A nanobody against a bacterial GDP-mannose pyrophosphatase

Target sequence: MPFELIKSETLLKGRAFAIRRDWLKTPDGRETKYDIIEHGGSVILVPLDADGNLLFVRQYRHAAGTDLLELPAGTLDEGEEPAVCAAREIREETGFAAGTLEKIGEFYLAPGYSTEFMVVYLATDLKHDPLEADADEFLSVEKIPVKQALEMAEKGGIPDAKSLAALLLAQRYLW

Starting nanobody (numbered sequentially along the chain, not by an antibody scheme): EVQLVESGGGLVQAGGSLRLSCVASGISDSLDVMAWYRQPPGNERDWVATILGRMTLYADSVKGRFTVSRDNAKNTLYLQMNSLEPEDTATYYCWDKKRKIWGQGTLVTVSS

Folding the sequences together gives this model.
Amino acid sequence: MPFELIKSETLLKGRAFAIRRDWLKTPDGRETKYDIIEHGGSVILVPLDADGNLLFVRQYRHAAGTDLLELPAGTLDEGEEPAVCAAREIREETGFAAGTLEKIGEFYLAPGYSTEFMVVYLATDLKHDPLEADADEFLSVEKIPVKQALEMAEKGGIPDAKSLAALLLAQRYLW
Amino acid sequence: EVQLVESGGGLVQAGGSLRLSCVASGISDSLDVMAWYRQPPGNERDWVATILGRMTLYADSVKGRFTVSRDNAKNTLYLQMNSLEPEDTATYYCWDKKRKIWGQGTLVTVSS
């Protein structure tokens, strides 16, 4: 059942997201508040090359305190369509342009506290055609055979939820 | 200073065709990610098509009828519009993503 919104207030307006506080009335009449990370949305790609490899990126994630192996992903620019974002992000992060992009799923990343909604694209017919990345991005690209990537996911070798979700949604396309 | 100038709009009957052009001037480097948007009368600006590298992407409402292309030698972006419908009536705008600039727009009116 939806809670009734009483009011909202922006608490912080950061570079990548805002934090807002919503005061709500529960169905049983109690008042409560949620602090919500406002995020404009994002895409994640499953880039499959002709040799049967998936293209992953490795990057430092400060919140986790470590480098993580992830499928390429990025945030929508203001007013940007998810498919356009996907086509742009794969070039920026991996240096390869997709010849074909197919939407294969979507999901909320962390709905307990964030509005971030991700759209998943299978990217095939890859061709080297880089687009200059933002100065703040420091990525390396790793090609991993599909069977090995799926085994890594099962065994806890990819501790990144959006990548696991995308791999699950992609399974029927990967073999 | 970089400017985008659209042209080729006009009045056309339903089922007809038009070709829009967007000429970029003042460019010192290459163009890559460019797009067409449209603003129907009394409505917000809607995405129409994007060209990025060799890929072209289209809104569902125009797929199969519109084609975006470009001529890098002329710094010109094109939108070929076929099988036009009255719902395609709008002011059409060119957008350059790298420079975050809009053109002035060109009006397309499709009569039934």

All structures here are computed models of the target with its binder, and the binding outcomes are predictions from them rather than measurements.

Step 1. The first swap put leucine in place of Met55, in the binder's CDR2. Predicted binding was far worse than that of the incumbent, the best design so far, which at this point was the starting nanobody. Met55 had lain along the target's Ala98, Gly99, Thr100 and Leu101, a stretch that is largely strand. With leucine, the model could not place the binder reliably, so there were no new contacts to compare. Both residues are hydrophobic, but methionine is longer, unbranched and more flexible, and its reach may have mattered in this version of the binder. Met55 stayed.

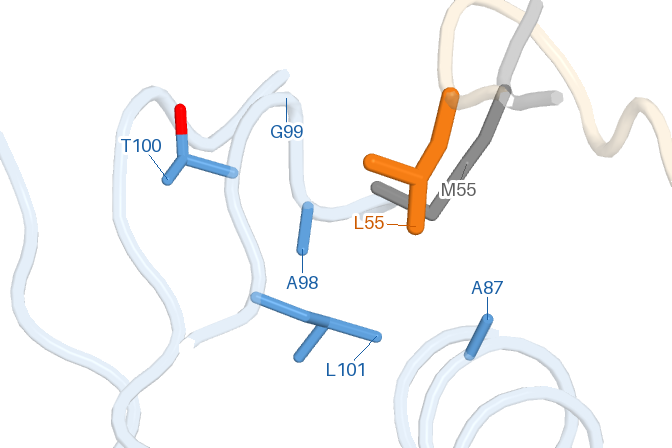
Leucine in place of Met55 beside target Ala87 and Ala98 to Leu101, with the old side chain in gray, the new one in orange and target residues in blue. Here and below, any dashes link polar atoms that lie close in one sampled model; a bond that most other predictions lack is treated as absent in the text.

Step 2. When isoleucine was introduced in place of both Val33 in CDR1 and Leu57 in CDR2, the modelled complex was far tighter. Val33 had touched the target's Leu131, and the slightly longer Ile33 kept that contact while also reaching Arg88. Although arginine is charged at its tip, its carbon stem offers a surface for hydrophobic contact. Ile57 sat against the helical target residues Ala83 and Val84, just as leucine had, and the binder's Arg54 stopped resting against target Lys127. The extra reach at 33 is a plausible source of the gain, but a better fit at 57 could also have contributed. Both swaps were carried forward.

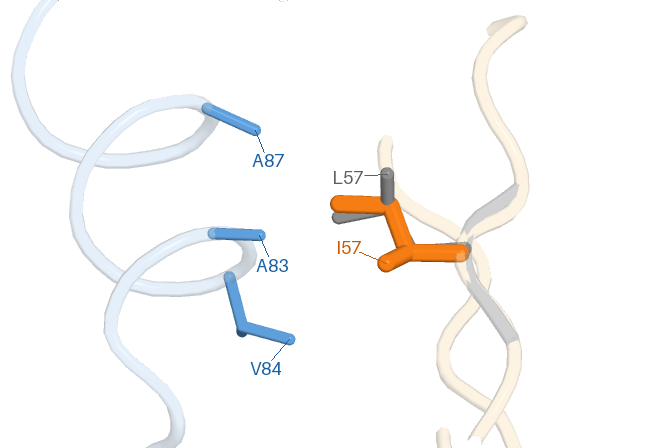
Isoleucine in place of Leu57, with target Ala83, Val84 and Ala87.

Step 3. This variant had valine in place of Leu52 and leucine in place of Met55, both in CDR2, and arginine in place of Lys97 in CDR3. Of the two designs, incumbent and variant, the better predicted binder was the variant. Val52 kept the contact with target Ala87, while Leu55 touched only Leu101 of the stretch that methionine had covered. Lys97 had formed a salt bridge with target Asp77. Arg97, whose charged group is broader, bridged to Glu92 as well and lay against Arg88, despite the positive charge they share. Those additions may explain the gain, though no swap was isolated. The leucine that had fared so badly in step 1 was tolerated here, which suggests that its effect depended on the rest of the binder. All three swaps entered the incumbent.

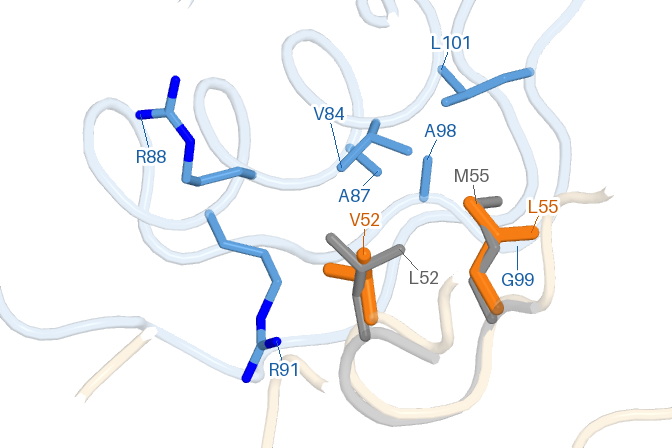
Leucine in place of Met55 and valine in place of Leu52, with target residues including Ala87, Ala98, Gly99 and Leu101.

Step 4. Against the target, phenylalanine in place of Thr50 in CDR2 made for a worse predicted binder. The ring met target Val84, as threonine had. Elsewhere, the binder's Trp47 gained a hydrogen bond to target Glu81 and its Leu55 reached target Thr100, but its Asp32 came near the target's Asp129, also negatively charged. One reading is that the bulky ring shifted the binder, and that the added contacts did not repay the crowding or repulsion. Thr50 was retained.

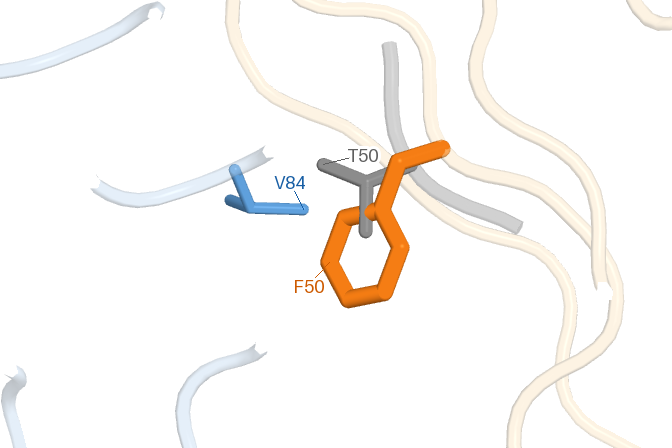
Phenylalanine in place of Thr50, beside target Val84.

Step 5. With lysine in place of Arg54, leucine in place of Ile57 and glutamine in place of Arg97, the target was predicted to find the binder a looser partner. Lys54 remained a positive charge near target Lys127, and Leu57 still met Ala83 and Val84. The clearest change was at 97, where neutral glutamine made a hydrogen bond to target Glu80 but gave up the salt bridges to Asp77 and Glu92 and the contact with Arg88. That trade probably hurt, although the other swaps may have shared the cost. The incumbent stood.

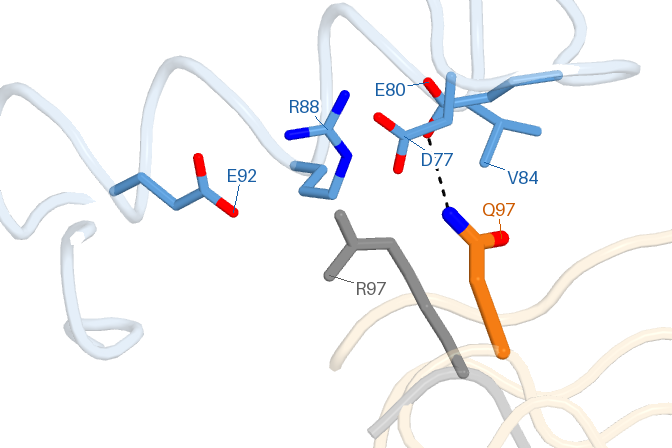
Glutamine in place of Arg97, with target Asp77, Glu80, Val84, Arg88 and Glu92.

Step 6. Following the swaps of asparagine in place of Arg54 and phenylalanine in place of Leu55, predicted affinity fell far below the incumbent's. Asn54 removed the positive charge near target Lys127 and made no lasting contact of its own. Phe55 kept target Leu101 and added Ala87 and Gly99. Less repulsion and more contact would ordinarily sound favorable, so the contacts did not explain this result. The rigid ring may have fitted poorly, or position 54 may have influenced the shape of the loop. Neither swap was kept.

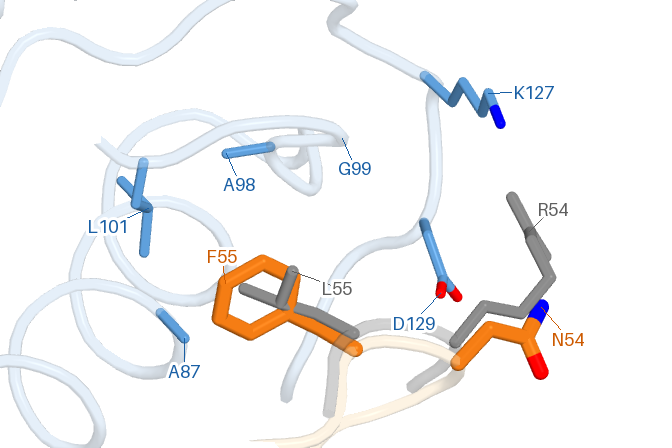
Phenylalanine in place of Leu55 and asparagine in place of Arg54, with target residues including Ala87, Gly99, Leu101 and Lys127.

Step 7. The next variant carried arginine in place of Thr50 and phenylalanine in place of both Leu55 and Arg97. Its predicted binding was far worse than the incumbent's, and no dependable arrangement of the complex emerged. The old contacts suggest several possible costs. A long, charged side chain replaced the small one facing target Val84, a ring replaced the leucine against Leu101, and position 97 could no longer pair with Asp77 or Glu92. The incumbent was unchanged.

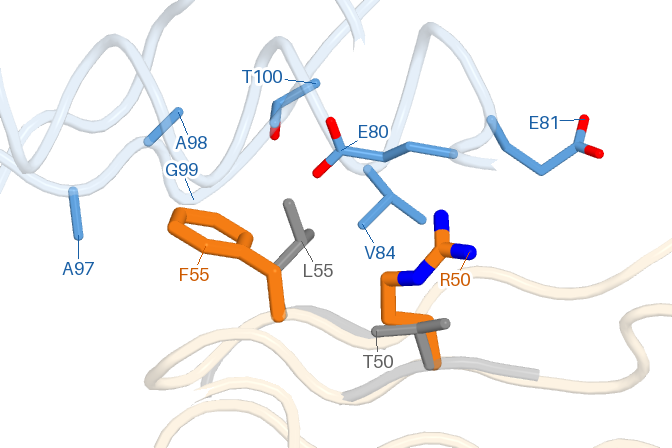
Phenylalanine in place of Leu55 and arginine in place of Thr50, laid onto the earlier design's pose, with target residues including Glu81, Val84, Ala98 and Gly99.

Step 8. When serine was introduced in place of Arg54, valine in place of Leu55 and leucine in place of Ile57, the computed complex was far weaker. Ser54, replacing the arginine near target Lys127, only grazed Asp129. The shorter Val55 lost Leu101 and merely brushed Ala98, while Leu57 held Val84 but lost Ala83. CDR2 thus covered less of the target's hydrophobic surface, a likely reason for the drop. As in step 6, removing the charge at 54 did not rescue the variant, and it was set aside.

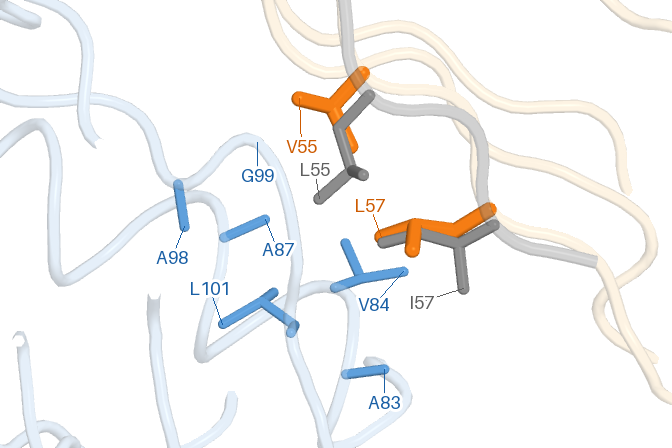
Leucine in place of Ile57 and valine in place of Leu55, with target residues including Ala83, Val84, Ala98 and Leu101.

Step 9. This step tried glutamate in place of Ile33 and tyrosine in place of Arg97. Of the two designs, the incumbent was by far the better predicted binder, and the variant's position on the target was left uncertain. Ile33 had leaned against target Arg88, so an acid there might have been expected to form a salt bridge, but it also meant giving up a hydrophobic side chain. Tyrosine, meanwhile, could not supply the positive charge that Arg97 had offered to target Asp77 and Glu92. Either loss could have been responsible, and both swaps were dropped.

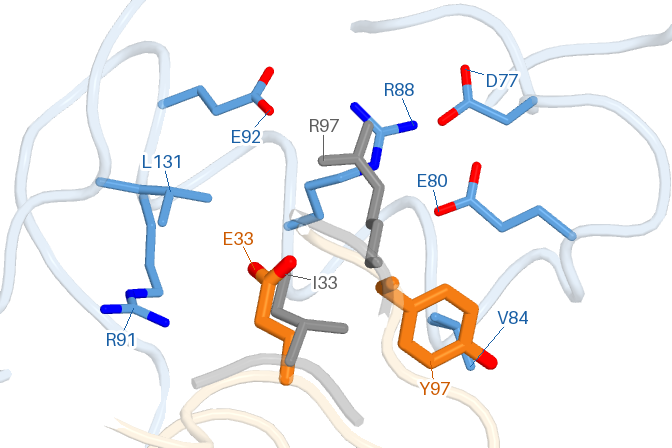
Tyrosine in place of Arg97 and glutamate in place of Ile33, with target residues including Asp77, Arg88, Glu92 and Leu131.

Step 10. Asparagine in place of Asp32 in CDR1, isoleucine in place of Leu55 and methionine in place of Arg97 made for a far worse predicted binder. The model gave no trustworthy placement. Asp32 had formed a salt bridge with target Arg91, and Arg97 had bridged to Asp77 and Glu92. Their replacements were roughly similar in size but neutral, which suggests that shape alone was not enough, though the altered branching at 55, next to target Leu101, could also have mattered. None was carried forward.

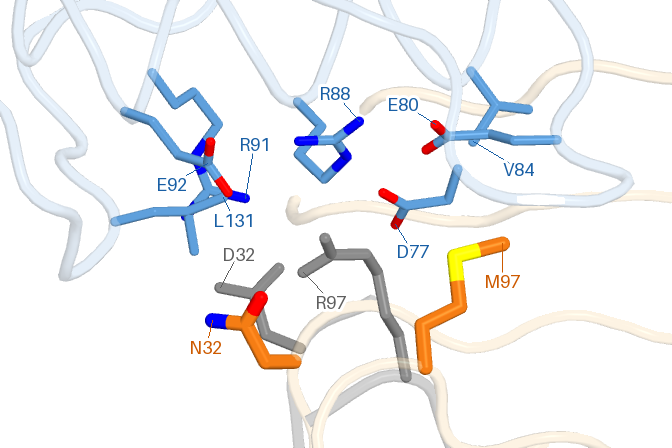
Methionine in place of Arg97 and asparagine in place of Asp32, laid onto the earlier design's pose, with target residues including Asp77, Arg88, Arg91 and Glu92.

Step 11. With proline in place of Thr56 in CDR2, the target was predicted to find the binder a tighter partner. Neither residue made a persistent contact with the target, so the effect was presumably indirect. The binder's Asp32 gained a contact with target Leu131, and its Arg54 no longer sat near the positive charge of target Lys127. Proline restricts the backbone, and here it may have steadied the loop between Leu55 and Ile57 in a favorable shape. Pro56 joined the incumbent.

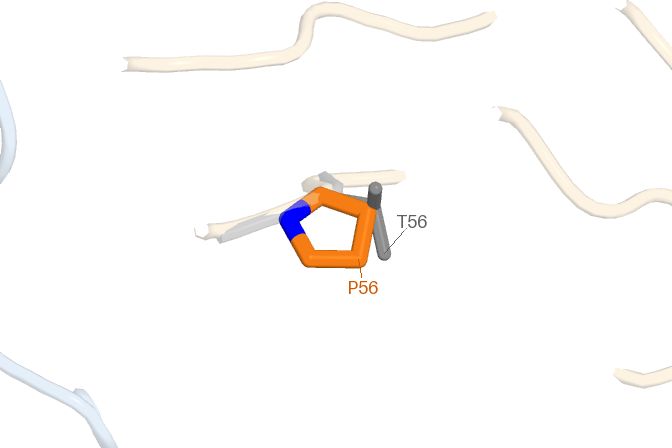
Proline in place of Thr56, with no target residue close enough to be drawn.

Step 12. Following the swap of tyrosine in place of Ile57, predicted affinity decreased sharply from the incumbent's. Isoleucine had fitted against target Ala83 and Val84, whereas the tyrosine variant could not be positioned with any certainty. Since this swap came alone, the loss can be assigned to it. The likely reason is that this patch of helix suited a compact aliphatic side chain and could not accommodate a large ring with a polar tip. Ile57 stayed.

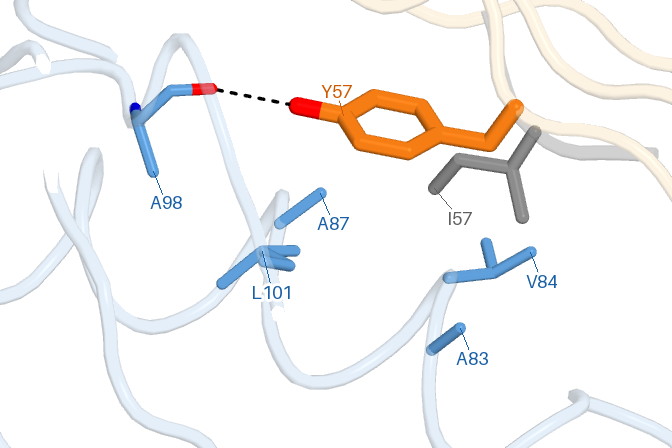
Tyrosine in place of Ile57, with target Ala83, Val84, Ala87, Ala98 and Leu101.

Step 13. This variant had phenylalanine in place of Ile33, serine in place of Gly53 in CDR2 and lysine in place of Leu55. Its predicted binding was far worse than the incumbent's, with no reliable model of the complex. Gly53 had lain just within reach of target Arg91 and Asp129, where even a small side chain might have been crowded. The swaps also put a ring where Ile33 had met target Arg88 and a charge where Leu55 had met the hydrophobic Leu101. These possible costs could not be separated, and the incumbent remained.

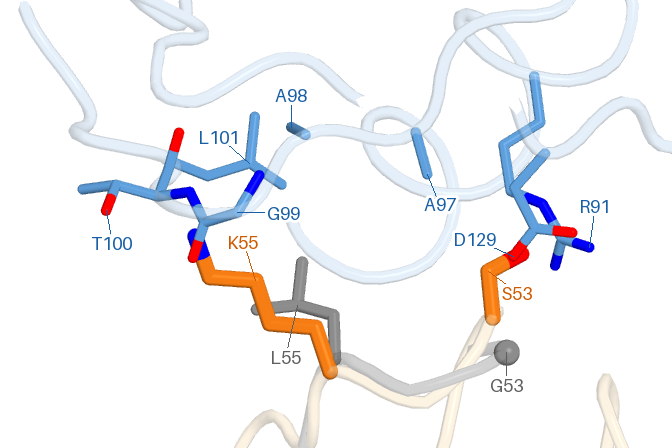
Lysine in place of Leu55 and serine in place of Gly53, laid onto the earlier design's pose, with target residues including Arg91, Leu101 and Asp129.

Step 14. When isoleucine was introduced in place of Val52 and arginine in place of Leu55, the complex was predicted to be far weaker, and its geometry was unresolved. Val52 had touched target Ala87, and isoleucine enlarged it only modestly. Arginine was the more drastic change, since, like lysine in step 13, it brought a charge to the position facing target Leu101. That makes it the likelier cause, though not a proven one. Both swaps were discarded.

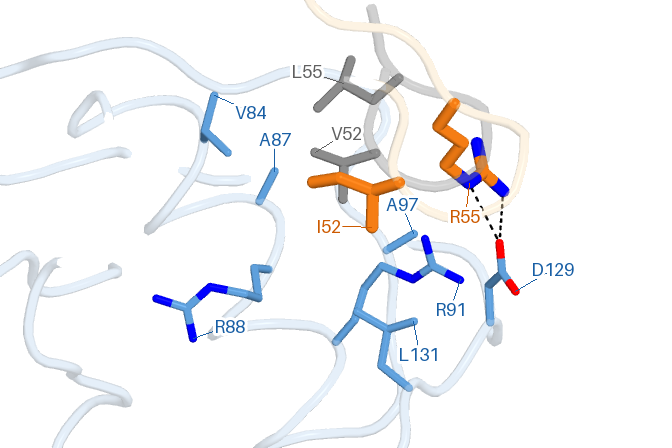
Isoleucine in place of Val52 and arginine in place of Leu55, with target residues including Val84, Ala87, Arg88 and Arg91.

Step 15. This step combined asparagine in place of Asp32, glutamate in place of Ile33 and isoleucine in place of Val52. Of the two designs, the better predicted binder was the incumbent, by a wide margin. The variant found no convincing seat on the target. Asp32 had paired with target Arg91 and touched Leu131, Ile33 had rested against Arg88, and Val52 against Ala87. Moving the negative charge one position along did not appear to substitute for that arrangement, even with Arg97 intact. Each swap had appeared in an earlier losing variant, but never alone, and none was kept.

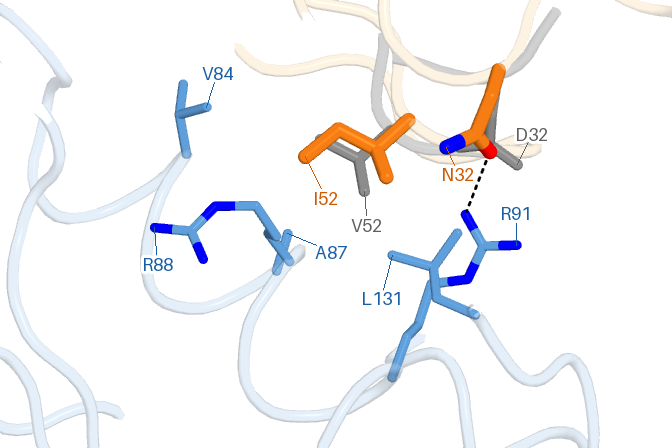
Isoleucine in place of Val52 and asparagine in place of Asp32, with target Val84, Ala87, Arg88, Arg91 and Leu131.

The best design overall was the incumbent from step 11, which differed from the start by Ile33, Val52, Leu55, Pro56, Ile57 and Arg97. It was predicted to bind far better than the starting nanobody, and its interface was modelled with confidence.

Final sequence: EVQLVESGGGLVQAGGSLRLSCVASGISDSLDIMAWYRQPPGNERDWVATIVGRLPIYADSVKGRFTVSRDNAKNTLYLQMNSLEPEDTATYYCWDRKRKIWGQGTLVTVSS

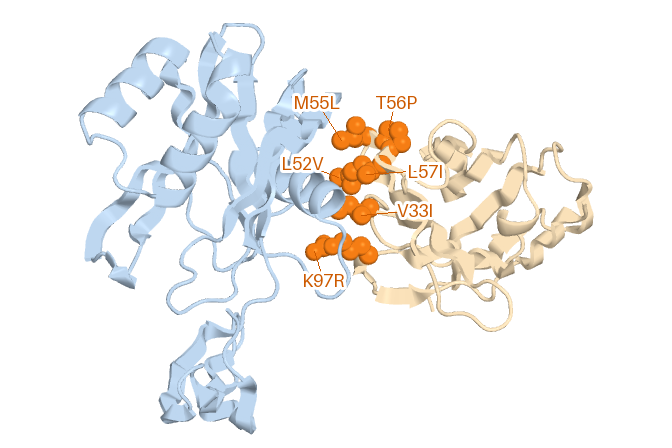
The whole final complex, with the target in pale blue, the binder in pale orange and the side chains that differ from the start as orange spheres.

For this target, the predictions favored compact, mostly hydrophobic side chains against the helical surface formed by its Ala83, Val84 and Ala87. The binder supplied Thr50 against Val84, Val52 against Ala87 and Ile57 against Ala83 and Val84. Its framework Trp47, which was never varied, covered Glu81 and Val84. Ile33 met target Arg88, and position 55 needed a hydrophobic side chain reaching target Leu101, with leucine serving only once other swaps were present. Proline was favored at 56, apparently for its effect on the loop.

Around these contacts, the predictions favored an acid at binder position 32 to pair with target Arg91, and arginine at 97 to pair with Asp77 and lie against Arg88. The bridge from Arg97 to Glu92 was absent from the final model, so it looked less dependable. The clearest things to avoid were aromatic rings at 50 and 57, each tested alone. On the weaker evidence of combined swaps, the predictions also disfavored neutral residues at 32 or 97, an acid or ring at 33, a charge, ring or shorter side chain at 55, and replacing Gly53 or Arg54.